Substitutions in an antibody against a ribonuclease P protein

The target is the ribonuclease P protein component from Hahella: MSTYEFPRSLRLLKPGDFRNVFEQAEYKAGHPALLLLARSNQCNCPRLGLVIAKRNVKLSTGRNRVKRIIRDRFRLQQHQLPPIDIVVIARRPLADIDNAELHQCMVKLLAKLSRQYESNPPDRSSSSTA

The starting binder is an antibody Fv: VH: QVQLQESGPGLVKPSETLSLTCTVSGFTRSRARRHWVRQAPGKGLEWLGVIQYSGSTNYNTPFTSRLTISVDTSKNQFSLKLSSVTAADTAVYYCARQKGSSLKHWGQGTLVTVSS VL: EIVLTQSPDFQSVTPKEKVTITCRASQSVSGFLHWYQQKPDQSPKLLIKHASRLESGIPSRFSGSGSGTDFTLTINSLEAEDAATYYCQQSHGKNITFGQGTKLEIK

This is the structural model for those sequences.
């Protein structure tokens, strides 16, 4: 078995899991093509959820491509991540980003979340106005 | 540079409450999860529980009715209270700080003896 | 509850020999398995995180391997200072657990 598996235990599967991150985000990392929101979770593993709406990535093949790359980067970096729930939200330019750029974007954004987790606590006002 | 130090009474009477404090230095307002682990004489390591910066806790199942872990962010401290102790609770108690998924920083440990 | 079983419980070893310690999990922990060294009267020290990632400052003679349920800690050329008890620990489950420990002594 690989230490880099992506089982259901590393996935946000319920609407409530997504809602907790949206409404009570503690960490944010942005790029013109993507927004990552995150919060500390009640388990010991990082978890990932994706919001890749059709309005931002029109073609289903395009949505599948970006989802695969995002999941692959998360899977490969899971051992450097703290136990946070991460939601990746598509923005319009995501449809046009190439594979190499998306990989590098995810590397940088996930690293930013990890640095925020290890630094000073966030301002209390950030989660209510996301 | 992160340093942890356990403090508290080394002797506790049966049926009373064991109370320990861990002081963390080298970081201010860190969000890292904080753990208590104990080790009975001659035995292995036993995880007791964890507290997040938010105050959210998760306790090992045998201890859920007796264990309270709390945090005092103003003093950069977190504490352990274990009620209704018996001789079986005699152990070295460690505090530890999580980084990623592992326990990177450990205190020196403090022996607590439960005896009449 | 995820139970970690180490083997052997104890080993007496000659300096410069290769030592292998195993850790078997009762269910998959993926790669969320870590190794600690504890010398007498000292606190545990993190050696290896995520099965195979050597912690900063740990000598390269230490290595780890495995995934899922079967994990191995290896010391390629044992030094006298490596006399200690070694623990595996999983962080995949909600409650973390430790193996029972493997004590190494030097002949």

The site is mostly loops. The heavy chain meets the target's Ser40 to Asn44 stretch, the strand residues Glu26 and Tyr27, and the region from Glu118 to Pro122. The light chain covers Asn44 to Pro46, His79, Gln80 and the N terminus.

Binder residues carry H: for heavy or L: for light, target residues have no prefix, and numbering runs sequentially along each chain. Each variant is compared with the baseline, the best design so far. The structures, and every verdict on whether binding rises, falls or holds, are computed rather than measured.

1. H:Q52L replaces a CDR-H2 glutamine that hydrogen bonds to Ser40, Gln42 and the backbone of Asn41. In this model, the substitution appears to leave the binder far worse at binding the target. No reliable pose emerges, but leucine's side chain cannot make hydrogen bonds, which probably matters against this polar stretch.

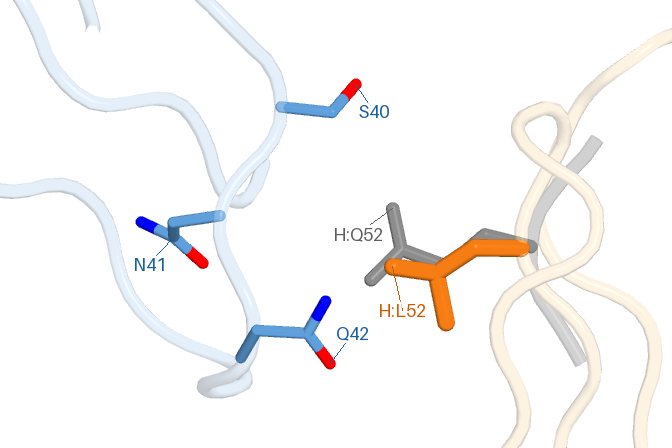
H:Q52L beside Ser40, Asn41 and Gln42, with the old side chain in gray, the new one in orange and target residues in blue. Only one of the repeated predictions is pictured each time, with dashes for its possible hydrogen bonds; the description keeps to bonds found in a majority of the models.

2. L:G31N adds a side chain in CDR-L1, where glycine only grazes Thr3 and His79. Predicted binding strength for this variant seems far lower than for the baseline. Its placement on the target is uncertain, so contacts cannot explain the drop. Asparagine may need more room, or the loop may depend on glycine's flexibility.

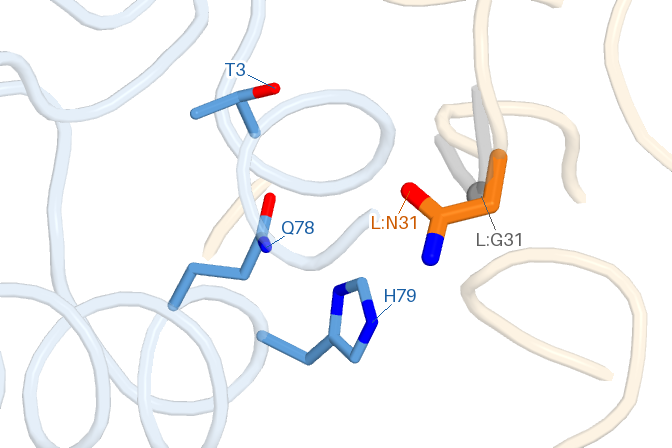
L:G31N with the target's Thr3, Gln78 and His79.

3. H:R31W changes a CDR-H1 arginine that forms a salt bridge with Glu26, hydrogen bonds to Tyr27 and rests against Tyr27, Pro121 and Pro122. So here's the deal with this variant: it is predicted to bind much worse. There is no dependable pose to inspect, but a rigid, uncharged indole is plausibly a poor substitute for a flexible, charged chain.

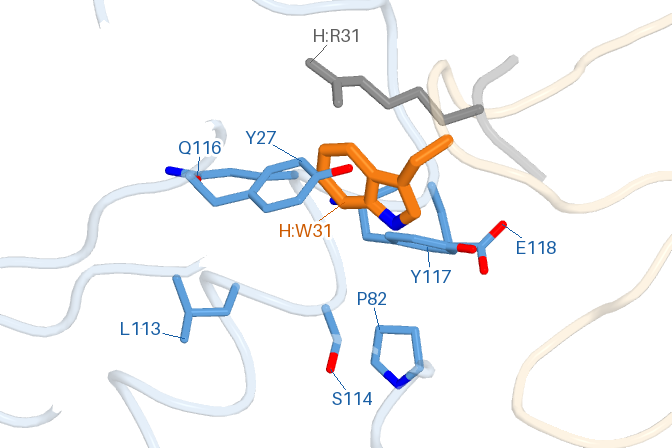
H:R31W laid onto the baseline's pose, near Tyr27, Pro82, Tyr117 and Glu118.

4. L:F32Y adds a hydroxyl to a CDR-L1 ring that lies against Cys45 and Pro46. If it is introduced, binding is expected to improve, and this variant becomes the baseline. Tyrosine keeps both contacts, reaches Gln78 and His79, and hydrogen bonds to Gln78. The gain likely comes from adding a polar link while preserving the ring's packing.

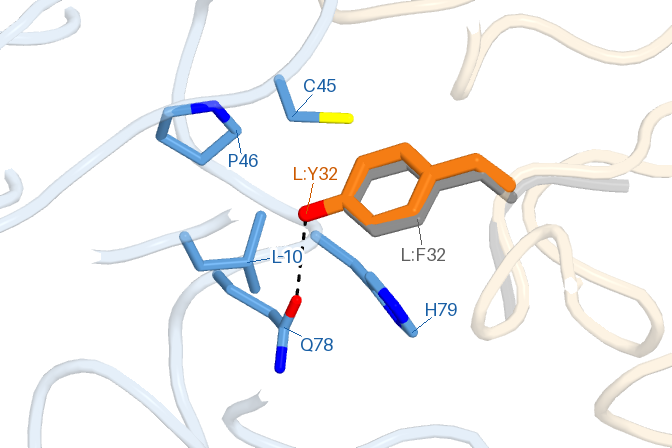
L:F32Y among Leu10, Cys45, Pro46, Gln78 and His79.

5. L:Y32S puts serine in place of that tyrosine, which spans Cys45, Pro46, Gln78 and His79. In this model, the substitution appears to weaken binding sharply. No trustworthy pose results. Serine has a hydroxyl too, but the ring is probably needed both to cover the surface and to carry that group out to Gln78.

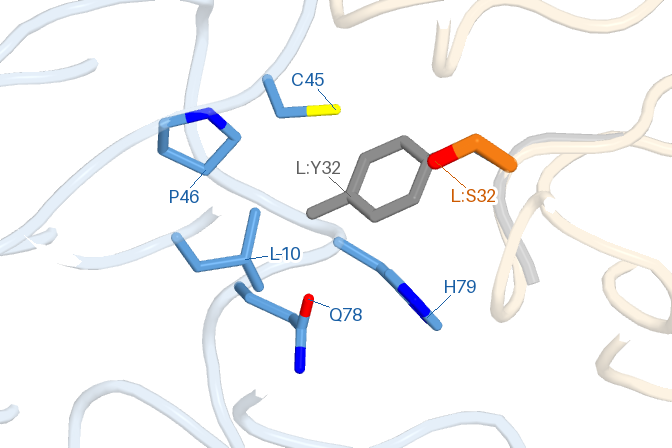
L:Y32S laid onto the baseline's pose, with Cys45, Pro46, Gln78 and His79.

6. H:R33H alters a CDR-H1 arginine that leans on Pro83 and hydrogen bonds to Ser40 and the backbones of Asn41, Cys43 and Pro83. Computed binding strength seems far below the baseline's. The complex cannot be modelled with confidence. Histidine, shorter and mostly neutral, presumably cannot reach all of arginine's partners.

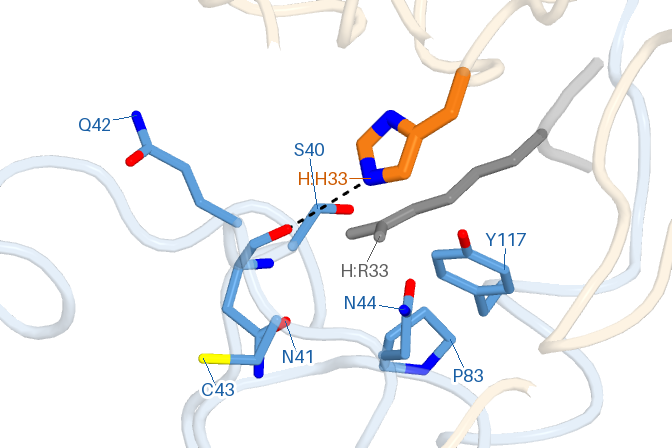
H:R33H beside Ser40 to Asn44, Pro83 and Tyr117.

7. L:S91Q lengthens a CDR-L3 serine that just brushes Asn44 and Cys45. Here's the deal with this one: it is predicted to bind worse. Glutamine does settle against Asn44, so the contacts alone do not explain the loss. A larger polar group may be costly to bury without a hydrogen bond to the target.

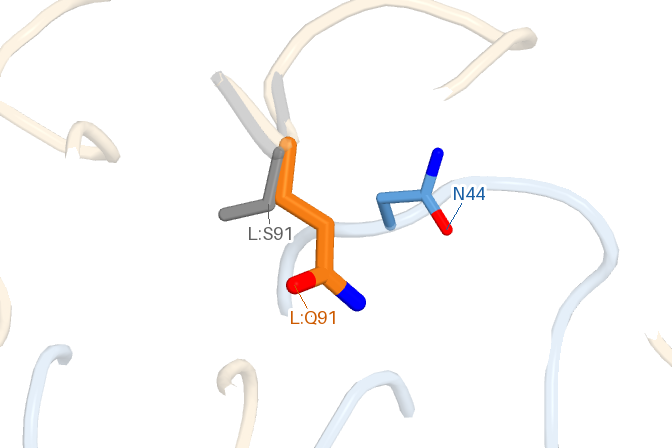
L:S91Q next to the target's Asn44.

8. H:G100L places leucine in CDR-H3, where glycine has only glancing contact with Leu81, Pro82, Pro83 and Glu118. With this substitution, binding is expected to improve, so it joins L:F32Y in the baseline. Leucine nestles against Gln80, Leu81 and Pro82, probably covering a largely nonpolar patch that glycine leaves open.

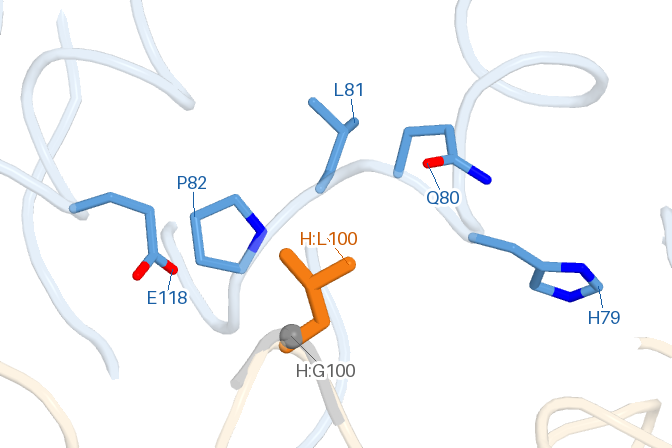
H:G100L with His79 to Pro82 and Glu118.

9. L:I96H swaps a CDR-L3 isoleucine that scarcely reaches Asn44. In this model, the substitution appears to leave the binder worse at binding the target. Histidine both presses against Asn44 and hydrogen bonds to it, so the new contacts do not account for the result. The cost may lie in losing isoleucine's nonpolar packing within the antibody.

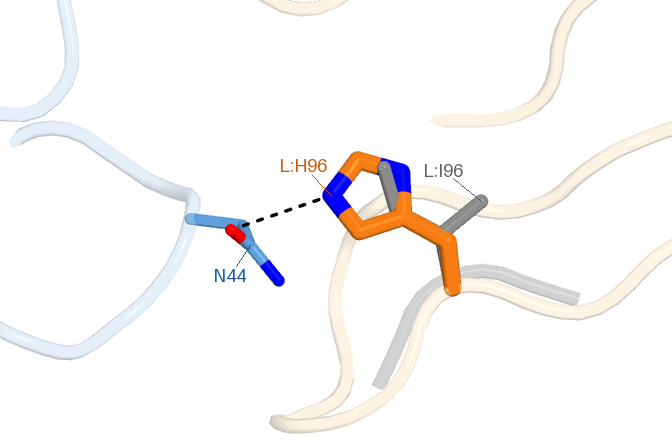
L:I96H next to the target's Asn44.

10. H:R33H returns, now on the baseline carrying H:Leu100, where the arginine still bonds to Ser40 and the backbones of Asn41, Cys43 and Pro83. Predicted binding strength again seems far lower than for the baseline. This time there is a pose: histidine retains only the Asn41 backbone bond and the packing against Pro83. H:Gln52 also loses its bond to Ser40. A new bond from L:Ser28 to Glu5 apparently cannot make up for the thinned network.

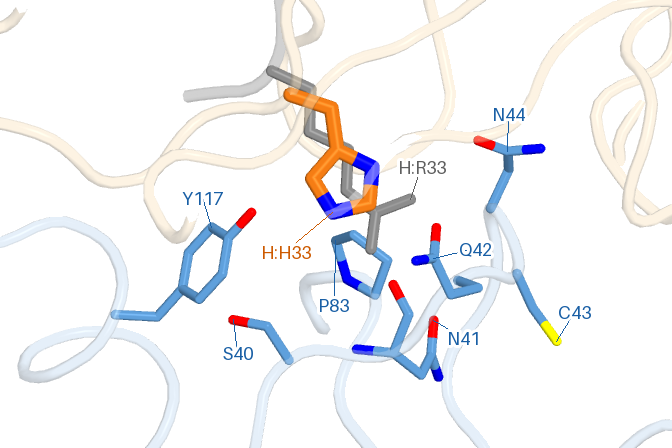
H:R33H with Ser40 to Asn44, Pro83 and Tyr117.

11. H:R29G removes a CDR-H1 side chain that only skims Ser119, Asn120 and Pro121. So here's the deal: the variant is predicted to bind about the same, and the baseline stays. Glycine skims the same residues, suggesting that arginine contributes little here.

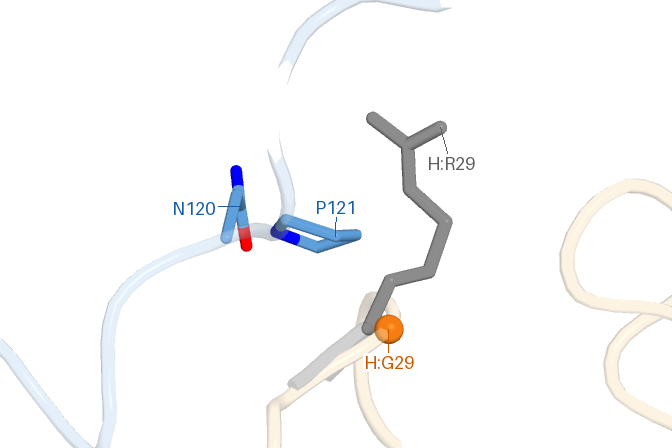
H:R29G near Asn120 and Pro121.

12. H:S30I changes the neighboring serine, which sits against Glu118. If it is introduced, binding is expected to stay about the same, and it is not carried forward. Isoleucine contacts Asn120 and Pro121, and its backbone hydrogen bonds to Asn120. The backbone of H:Thr28 also bonds to Asn120, while H:Arg29 gains packing and a salt bridge with Glu118. These additions bring no clear benefit, perhaps because holding a loop near the target's C terminus in place has its own cost.

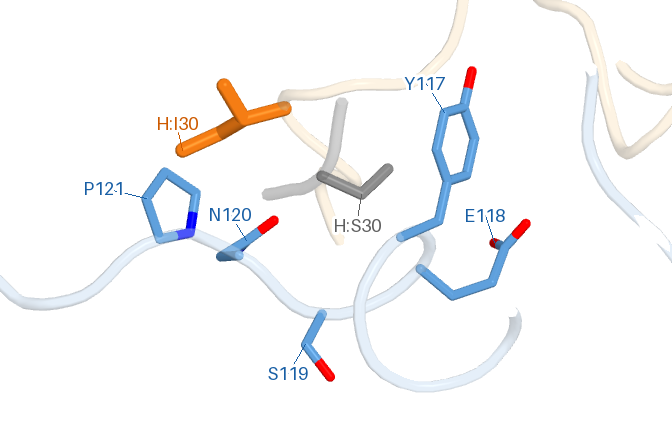
H:S30I alongside Tyr117 to Pro121.

13. H:R33K puts lysine in place of the arginine that links Ser40 with the backbones of Asn41, Cys43 and Pro83. In this model, the substitution appears to weaken binding. Lysine keeps the Asn41 and Cys43 bonds and still touches Pro83, but lacks the bonds to Ser40 and Pro83. H:Gln52 loses Ser40 as well, although H:Lys99 gains a salt bridge with Glu118. Length and charge seem to preserve part of arginine's role, with the rest requiring its branched guanidinium group.

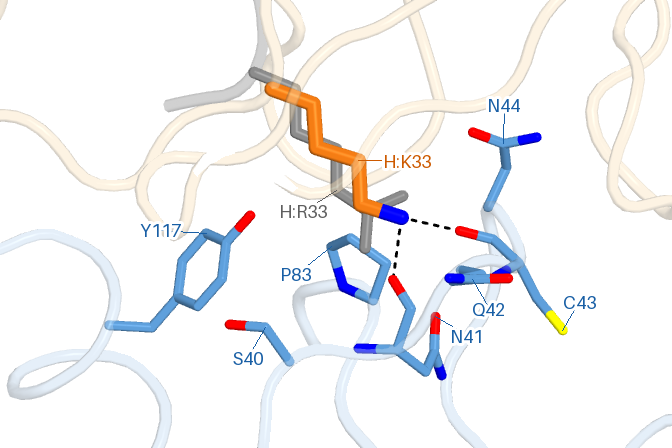
H:R33K facing Ser40 to Asn44, Pro83 and Tyr117.

14. H:Q52S shortens the glutamine that, in this baseline, hydrogen bonds to Ser40 and the Asn41 backbone. Modelled binding strength seems much lower than for the baseline. Serine makes no lasting contact with the target, and H:Arg33 trades its bonds to Ser40 and the Pro83 backbone for one to Asn44. Taken with the leucine variant, this suggests that the position needs both reach and polarity.

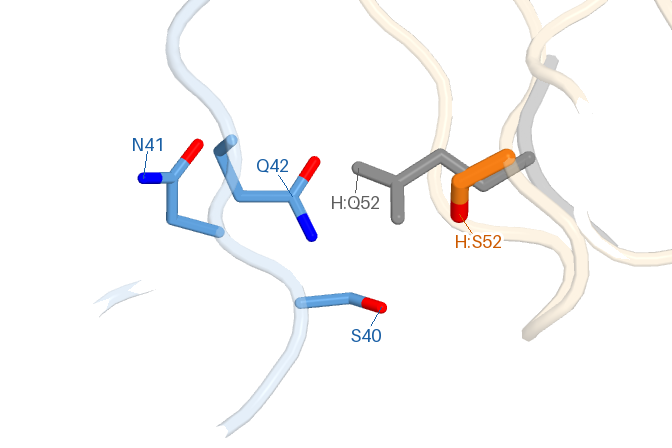
H:Q52S beside Ser40, Asn41 and Gln42.

15. L:H92F replaces a CDR-L3 histidine that hydrogen bonds to Ser9 and rests on Cys45. If phenylalanine goes in, binding is predicted to improve, making this variant the new baseline. The Ser9 bond disappears, and the ring contacts Pro7 as well as Cys45. Nonpolar packing between these two is probably worth more than a hydrogen bond that water could also supply.

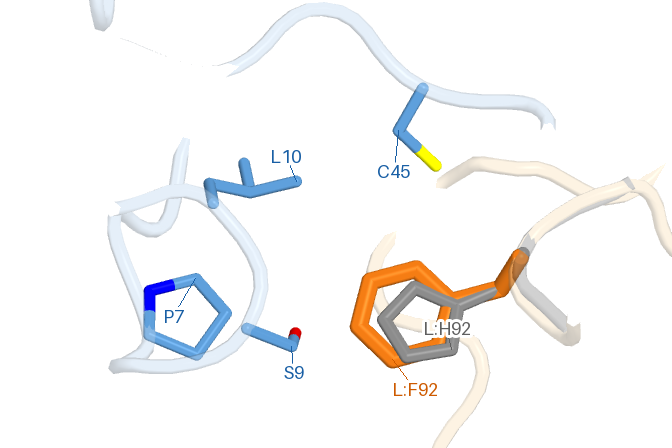
L:H92F among Pro7, Ser9, Leu10 and Cys45.

16. L:S30K puts lysine in CDR-L1, where serine lightly touches Thr3 and Glu5. In this model, the substitution appears to leave the binder far worse at binding the target. Lysine lies against Glu5 and forms a salt bridge with it, which leaves the drop unexplained. As at neighboring L:Gly31, a larger side chain may disturb how the loop meets the target's N terminus.

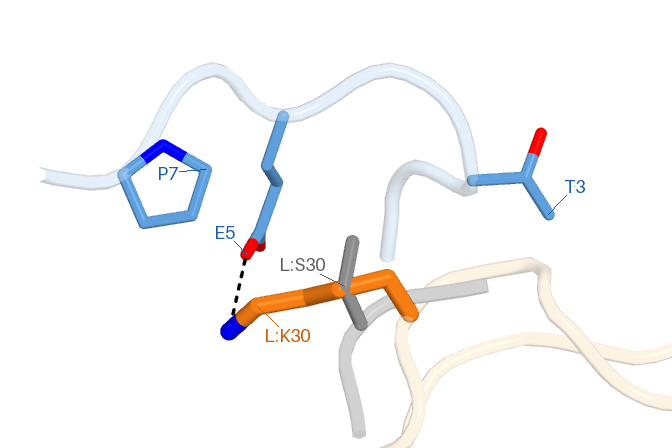
L:S30K with the target's Thr3, Glu5 and Pro7.

The best design of the series carries L:F32Y, H:G100L and L:H92F. Its interface is modelled with confidence, and it is predicted to bind far better than the start.

Its sequence is: VH: QVQLQESGPGLVKPSETLSLTCTVSGFTRSRARRHWVRQAPGKGLEWLGVIQYSGSTNYNTPFTSRLTISVDTSKNQFSLKLSSVTAADTAVYYCARQKLSSLKHWGQGTLVTVSS VL: EIVLTQSPDFQSVTPKEKVTITCRASQSVSGYLHWYQQKPDQSPKLLIKHASRLESGIPSRFSGSGSGTDFTLTINSLEAEDAATYYCQQSFGKNITFGQGTKLEIK

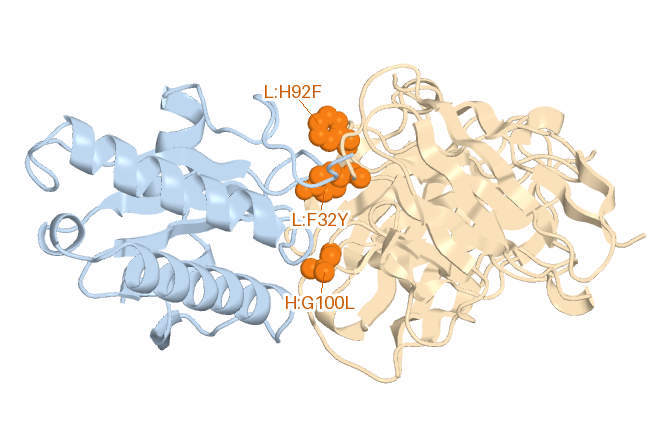
The whole final complex, with the target in pale blue, the binder in pale orange and the side chains that differ from the start as orange spheres.

What does this target want from a binder? The predictions favor long, polar side chains facing Ser40 to Cys43. In the final design, H:Arg33 bonds to the backbones of Asn41, Cys43 and Pro83, while H:Gln52 holds Ser40 and the Asn41 backbone. Every replacement tried at either position lowers predicted binding, even lysine for arginine. H:Ser56 adds a bond to Gln42, and the backbones of L:Gly93 and L:Lys94 engage Asn44.

Around that polar center, the predictions favor rings and nonpolar side chains against the target's prolines. That means tyrosine at L:32, covering Cys45 and Pro46 and bonding to Gln78; leucine at H:100, against Gln80 to Pro82; and phenylalanine at L:92, against Pro7 and Cys45. At H:31, beside Tyr27 and Pro121, arginine is strongly preferred to tryptophan, while H:29 and H:30 tolerate the substitutions tried.

The predictions argue against enlarging L:Ser30, L:Gly31 or L:Ser91, and against histidine in place of L:Ile96. They also caution against choosing a substitution just because it adds a hydrogen bond or salt bridge, since several variants gain one while their computed binding stays level or falls.